Side-chain swaps in a nanobody against holo-[acyl-carrier-protein] synthase

The target is bacterial holo-[acyl-carrier-protein] synthase: MIVGLGIDLAEVPRIRASMERYGERFLARIYTEAERRYCATKRYPEQNLAARFAAKEAAAKALGTGISRGVGWQDLEVQRTPGRPPQMVLHGRARVLADALGVARISLSVTHTDAYATAVVIFEGMAP

The starting nanobody, numbered sequentially along its chain, is: QVQLVESGGGLVQAGDSLRLSCAASGLTFSLYEMGWFRQAPGREREFVASILGDGTTFYGTDSVKGRFAISRDNAKNTMYLQMNSLKPEDTAVYYCAAVRESSVSLDFDYWGQGTQVTVSS

Modelled complex:
Amino acid sequence: MIVGLGIDLAEVPRIRASMERYGERFLARIYTEAERRYCATKRYPEQNLAARFAAKEAAAKALGTGISRGVGWQDLEVQRTPGRPPQMVLHGRARVLADALGVARISLSVTHTDAYATAVVIFEGMAP
Amino acid sequence: QVQLVESGGGLVQAGDSLRLSCAASGLTFSLYEMGWFRQAPGREREFVASILGDGTTFYGTDSVKGRFAISRDNAKNTMYLQMNSLKPEDTAVYYCAAVRESSVSLDFDYWGQGTQVTVSS
């Protein structure tokens, strides 16, 4: 049973502009160290950062909270295992709320171009 | 109503130390990134340092990072700037600033009135 769904679209140029304006303050605010390390290895880090930004927003929408009520940006982590698709991992308050909703599985899909990144997050409970 | 009040400025000699304080009221302090900026006459306002609620720090230039240390005491709603080995070029008005950590925009929303630091040779 689907218990939450979120979608988000992020503009790559806005992510680039935030990086230029705020530097490490922006990255440290939004992304975990692991996410920053992963994106830094990519030919186009801004596209990968925008995808994670969209994924975090989508996960927050699926929770029903947005980035609020104790749910922080770094509580909504995109993890990548080599050879496997990216996964949404919840920490802290986000995990507490997801458990309260009965979330048993989290599905994440992301895509990006040079201008946009989008993400979909689906929370599923146990099937009846 | 948010208020930020700086203190600890003054006239000192090159090589001296000063500790600036910023007392905050009207906000949930631990949820805010706190920062120090400075502005010398005829120059643009310059980022000096900032600190997150969890104590993570950022510094504007290498020359500041080696001599200045930002800290905060969340129980006292107070942020500090320890300035060591002061130089005449550190002469400026120092401003306290705050922005909510949940904001994607990291522009500082609240500002103090500033405290003058003057370093004579």
């Amino acid at each position: 049973m689907i218990v939450g769904l979120g979608i988000d679209l992020a503009e790559v140029p806005r992510i680039r502009a935030s990086m230029e304006r705020y530097g490490e303050r922006f990255l440290a605010r939004i992304y975990t160290e692991a996410e920053r390390r992963y994106c830094a290895t990519k030919r186009y880090p801004e596209q990968n950062l925008a995808a994670r930004f969209a994924a975090k927003e989508a996960a927050a929408k699926a929770l029903g909270t947005g980035i609020s009520r104790g749910v922080g940006w770094q509580d909504l982590e995109v993890q990548r295992t080599p050879g496997r698709p990216p996964q949404m991992v919840l920490h802290g308050r986000a995990r507490v709320l997801a458990d309260a909703l009965g979330v048993a599985r989290i599905s994440l899909s992301v895509t990006h171009t040079d201008a946009y990144a989008t993400a979909v997050v689906i929370f599923e409970g146990m099937a009846p | 109503q948010v208020q930020l009040v700086e203190s600890g400025g003054g006239l000192v000699q090159a090589g001296d130390s000063l500790r600036l304080s910023c007392a905050a009221s009207g906000l949930t302090f631990s949820l805010y990134e706190m920062g120090w900026f400075r502005q010398a006459p005829g120059r643009e306002r310059e980022f000096v340092a900032s600190i997150l609620g969890d104590g993570t720090t950022f510094y504007g230039t290498d020359s500041v990072k080696g001599r200045f240390a930002i800290s905060r005491d969340n129980a006292k709603n107070t942020m500090y700037l320890q300035m060591n080995s002061l130089k005449p070029e550190d002469t400026a008005v120092y401003y306290c600033a705050a922005v909510r950590e949940s904001s994607v925009s990291l522009d500082f929303d609240y500002w103090g009135q500033g405290t003058q630091v003057t370093v004579s040779s």

All structures and binding outcomes described here are computed predictions, not laboratory measurements.

The first design combines E33L and F108D. The binder's Glu33, in CDR1, forms salt bridges with target Arg25 and Arg29, while its Phe108, in CDR3, rests against Arg25. The result is inferior by the score, so the start remains the working design. No reliable pose emerges, plausibly because these helical arginines lose both a charge partner and an aromatic neighbour.

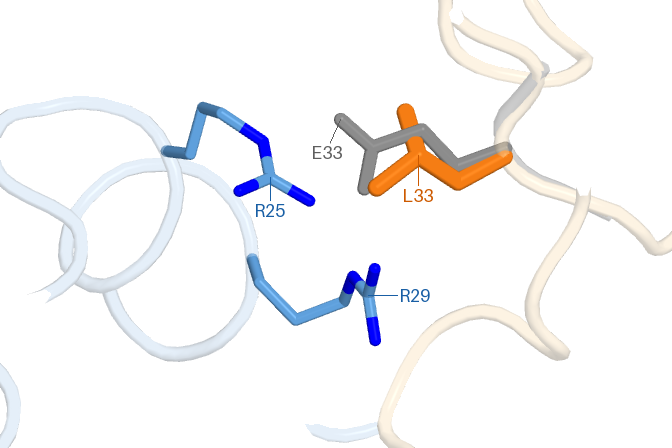
E33L is overlaid on the earlier pose beside target Arg25 and Arg29, with the old side chain gray, the new one orange and target residues blue. In every panel, a dashed line is a polar contact in that particular model; only those that persist from model to model count as bonds in the text.

E33D shortens the same acid, and R100K replaces a CDR3 residue that has a backbone hydrogen bond with target Arg29. This pair is also inferior, and its placement is uncertain. Both charges are preserved, which suggests that side-chain reach or shape matters too.

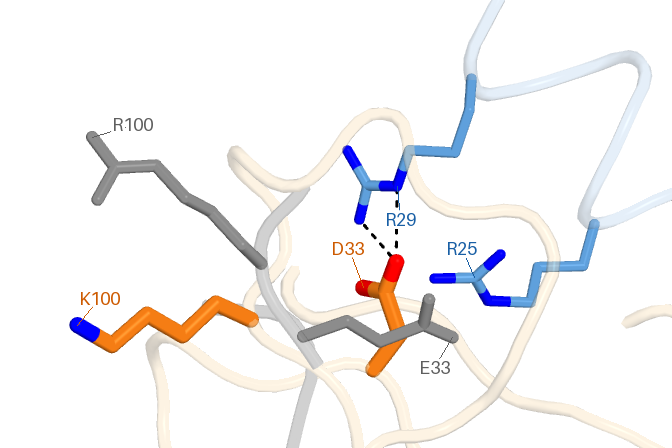
E33D and R100K appear with target Arg25 and Arg29.

S50E changes a CDR2 serine that only grazes target Arg25. By the score the design is inferior, and it has no dependable pose. Although an acid would seem to suit arginine, glutamate may be crowded here or repelled by the binder's Glu33.

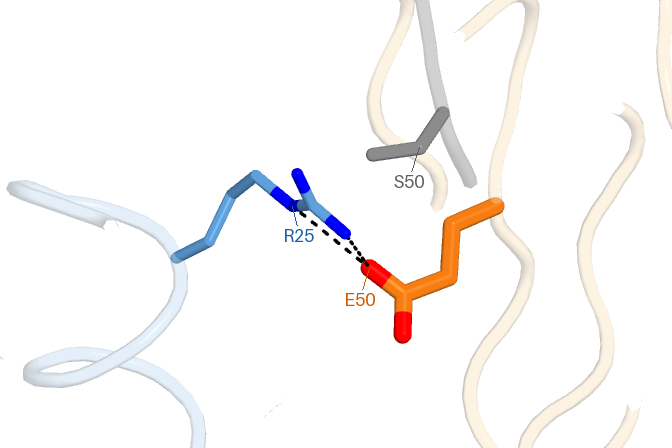
S50E is shown beside target Arg25.

V104I enlarges a CDR3 valine lying against target Phe53 and Trp73. The score is essentially unchanged, and valine stays. Isoleucine merely brushes Trp73, so its extra carbon apparently adds no useful packing.

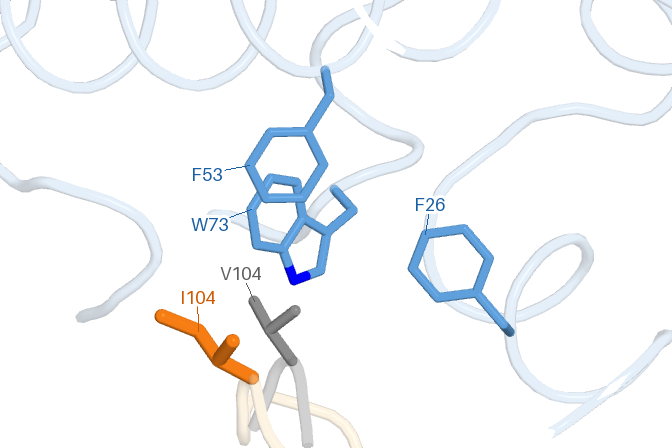
V104I is drawn with target Phe26, Phe53 and Trp73.

E33P removes the acid bridging target Arg25 and Arg29, while D107N neutralizes a CDR3 aspartate that pairs with target Arg21 and both touches and hydrogen-bonds to Tyr22. The design proves inferior and cannot be placed with confidence. Lost salt bridges are a likely cause, though proline may also distort CDR1.

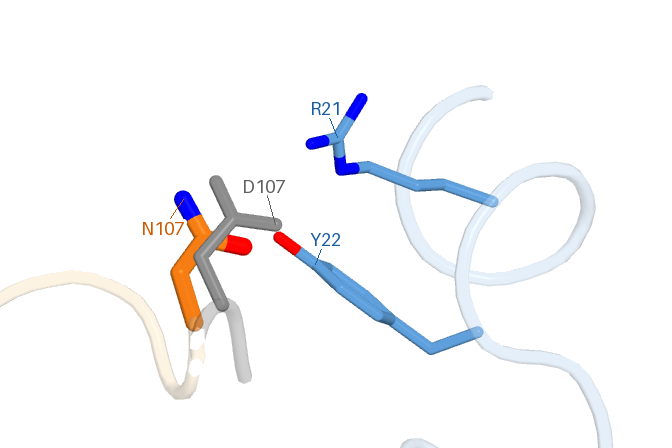
D107N is overlaid on the earlier pose near target Arg21 and Tyr22.

E101L and S105N both fall in CDR3, where Glu101 has a backbone hydrogen bond with target Arg29 and Ser105 scarcely reaches target Tyr22. Superior by the score, this becomes the working design. Leu101 keeps the backbone bond and adds packing against Arg29, while Asn105 hydrogen-bonds to Tyr22. Elsewhere in the binder, Leu106 gains a backbone bond with Tyr22 and framework Phe47 loses contact with target Arg25. Either swap could account for the gain.

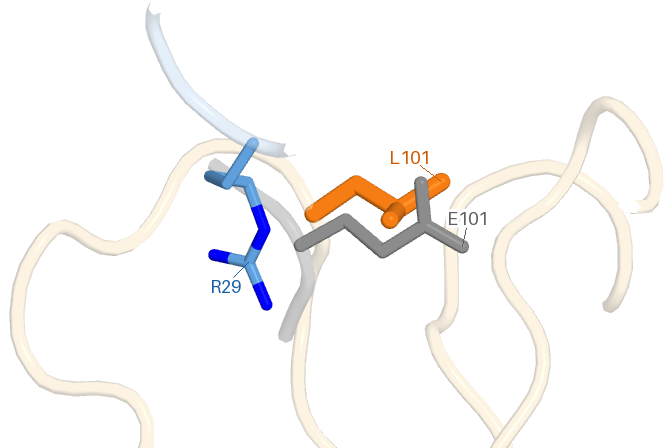
E101L appears beside target Arg29.

E33Y again replaces the bridging acid, and L106D replaces a CDR3 leucine nestled among target Tyr22, Arg25, Phe26 and Arg29, with backbone bonds to the first two. The outcome is far inferior, with no credible pose. Burying a charge in a largely nonpolar seat probably compounds the loss of salt bridges.

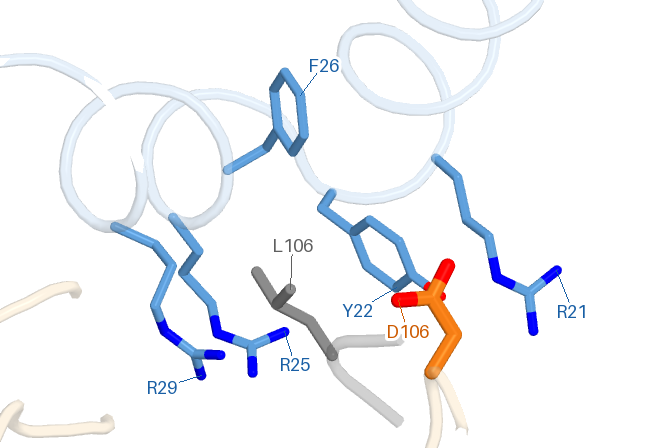
L106D is overlaid on the earlier pose among target Arg21, Tyr22, Arg25, Phe26 and Arg29.

L52F alters a CDR2 leucine in contact with target Ala28. This single swap is superior by the score and is carried forward. Phe52 reaches both Ala28 and Arg29, so its broad ring likely covers more of the target helix.

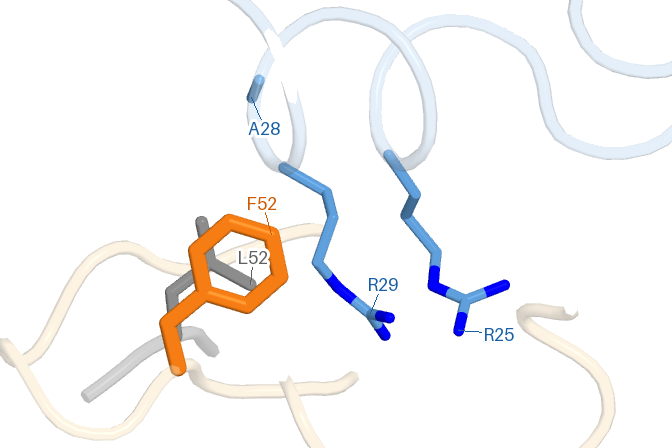
L52F is shown with target Arg25, Ala28 and Arg29.

L101Q and F108W change the binder residues that lean on target Arg29 and Arg25, respectively. The combination is inferior to the working design. Trp108 still meets Arg25, but Gln101 only skims target Arg29 and Trp73, without the earlier packing or backbone bond. That loss may explain the decline, although the larger ring could contribute.

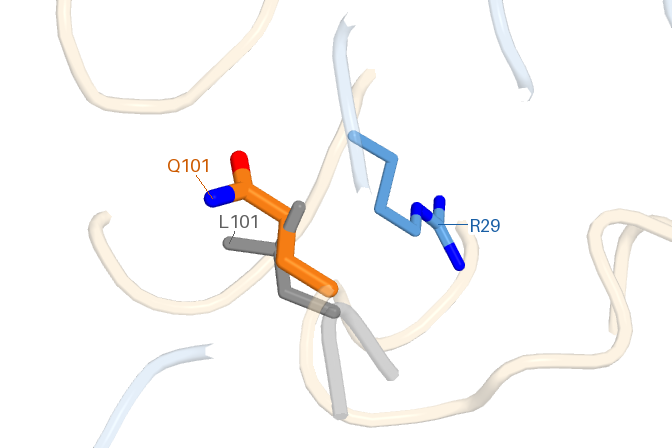
L101Q is drawn beside target Arg29.

L101E restores the original glutamate in place of the leucine lying against target Arg29. The score holds about level, and Leu101 is retained. Glutamate keeps only the backbone bond, implying that the packing adds little and that S105N may have driven the earlier paired gain.

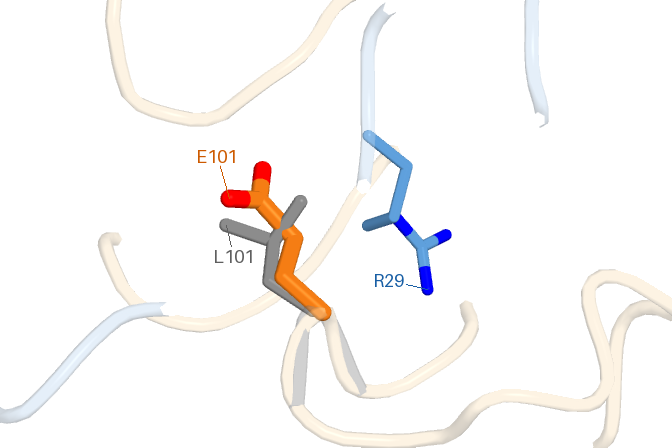
L101E appears with target Arg29.

L101I changes that same leucine, while S102N replaces a CDR3 serine that touches target Ile67 and has a backbone bond with Trp73. By the score, the pair is inferior. The earlier contacts persist, and Asn102 even adds a hydrogen bond to the Ile67 backbone, so the contacts do not explain the result.

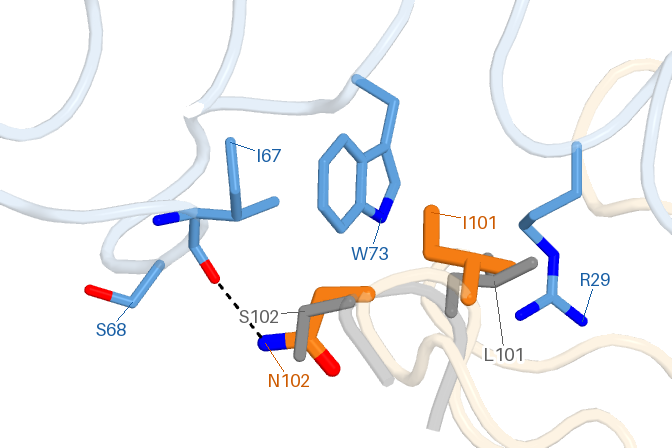
S102N and L101I are shown with target Arg29, Ile67, Ser68 and Trp73.

L31Y in CDR1 and D109T in CDR3 replace residues with no consistent target contact. The design comes out superior, and both swaps join the working design. Tyr31 lies against target Gly70 and hydrogen-bonds to its backbone, whereas Thr109 makes no lasting contact. Tyrosine's reach to this loop is the likelier reason, but neither swap is tested alone.

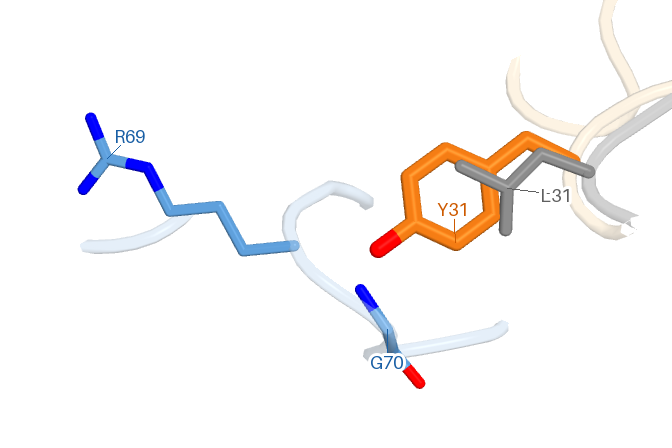
L31Y is drawn near target Arg69 and Gly70.

L101W enlarges the leucine that rests on target Arg29 and now has backbone bonds with both Arg29 and Trp73, while F108G removes the ring beside target Arg25. This design is far inferior by the score and has no trustworthy pose. Crowding by tryptophan, lost packing or a more flexible CDR3 could each be responsible.

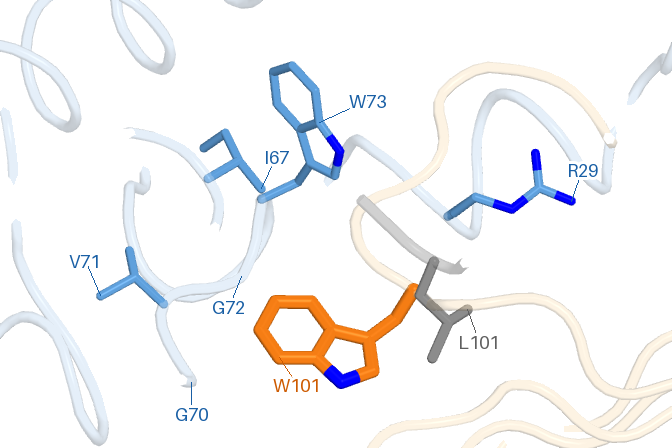
L101W appears among target Arg29, Ile67, Gly70, Val71, Gly72 and Trp73.

S50D makes an acid of the serine at the edge of target Arg25, and L101F puts a ring in place of the leucine on Arg29. The result is again far inferior, its pose unresolved. It echoes the S50E and L101W designs, suggesting that acid at binder position 50, bulk at 101, or both fit poorly.

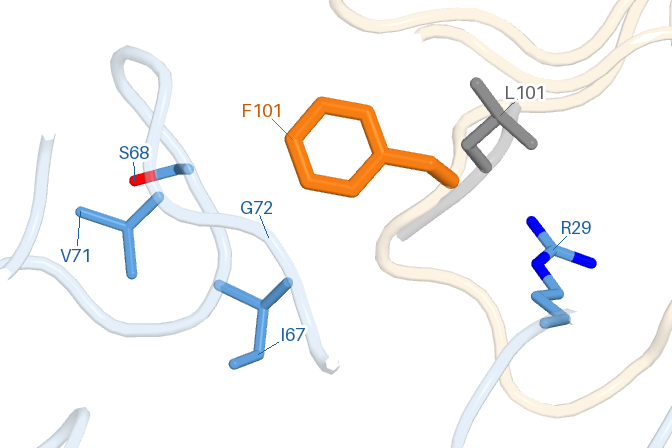
L101F is shown with target Arg29, Ile67, Ser68, Val71 and Gly72.

S102W and D107W replace the serine beside target Ile67 and Trp73 and the aspartate engaging target Arg21 and Tyr22. The design is inferior by a wide margin, and no convincing placement is found. Tryptophan may be too large beside the target loop, and it cannot supply the Arg21 salt bridge.

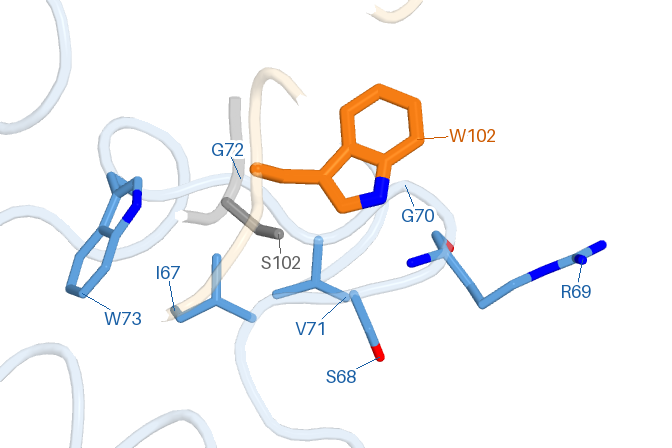
S102W is drawn with target residues Ile67 through Trp73.

The best design overall carries L31Y, L52F, E101L, S105N and D109T. It is far superior to the start by the score, and its interface is predicted with moderate confidence. Its sequence is: QVQLVESGGGLVQAGDSLRLSCAASGLTFSYYEMGWFRQAPGREREFVASIFGDGTTFYGTDSVKGRFAISRDNAKNTMYLQMNSLKPEDTAVYYCAAVRLSSVNLDFTYWGQGTQVTVSS

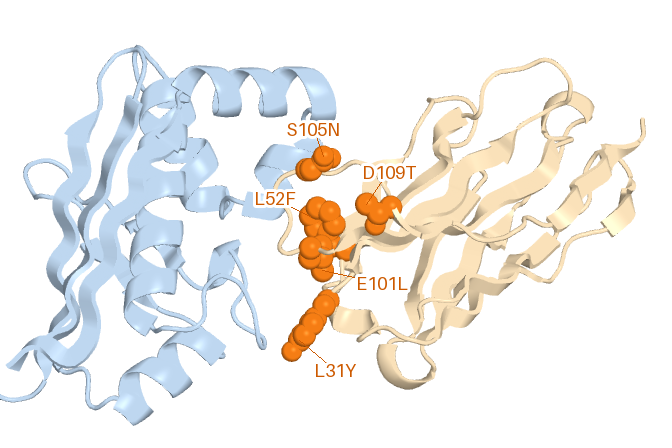
The final complex shows the target in pale blue and the binder in pale orange, with side chains that differ from the start as orange spheres.

The predictions favor a binder that covers the target's helical stretch from Arg21 to Arg29. Acids at binder positions 33 and 107 pair with its arginines, Leu106 supplies a nonpolar centre, and phenylalanines at 52, 58 and 108 pack along it. Asn105 offers a hydrogen bond to target Tyr22, and binder positions 100, 101 and 103 hold Arg29 through backbone bonds. Beyond that stretch, the favored residues are tyrosine at 31 for target Gly70, a small serine at 102 for target Ile67, and valine at 104 for target Phe53 and Trp73.

Binder position 101 accepts leucine or glutamate. The predictions disfavor glutamate at 50 and, on the weaker evidence of paired swaps, aspartate at 50 or 106, large rings at 101 or 102, and any tested replacement of Glu33, Asp107 or Phe108.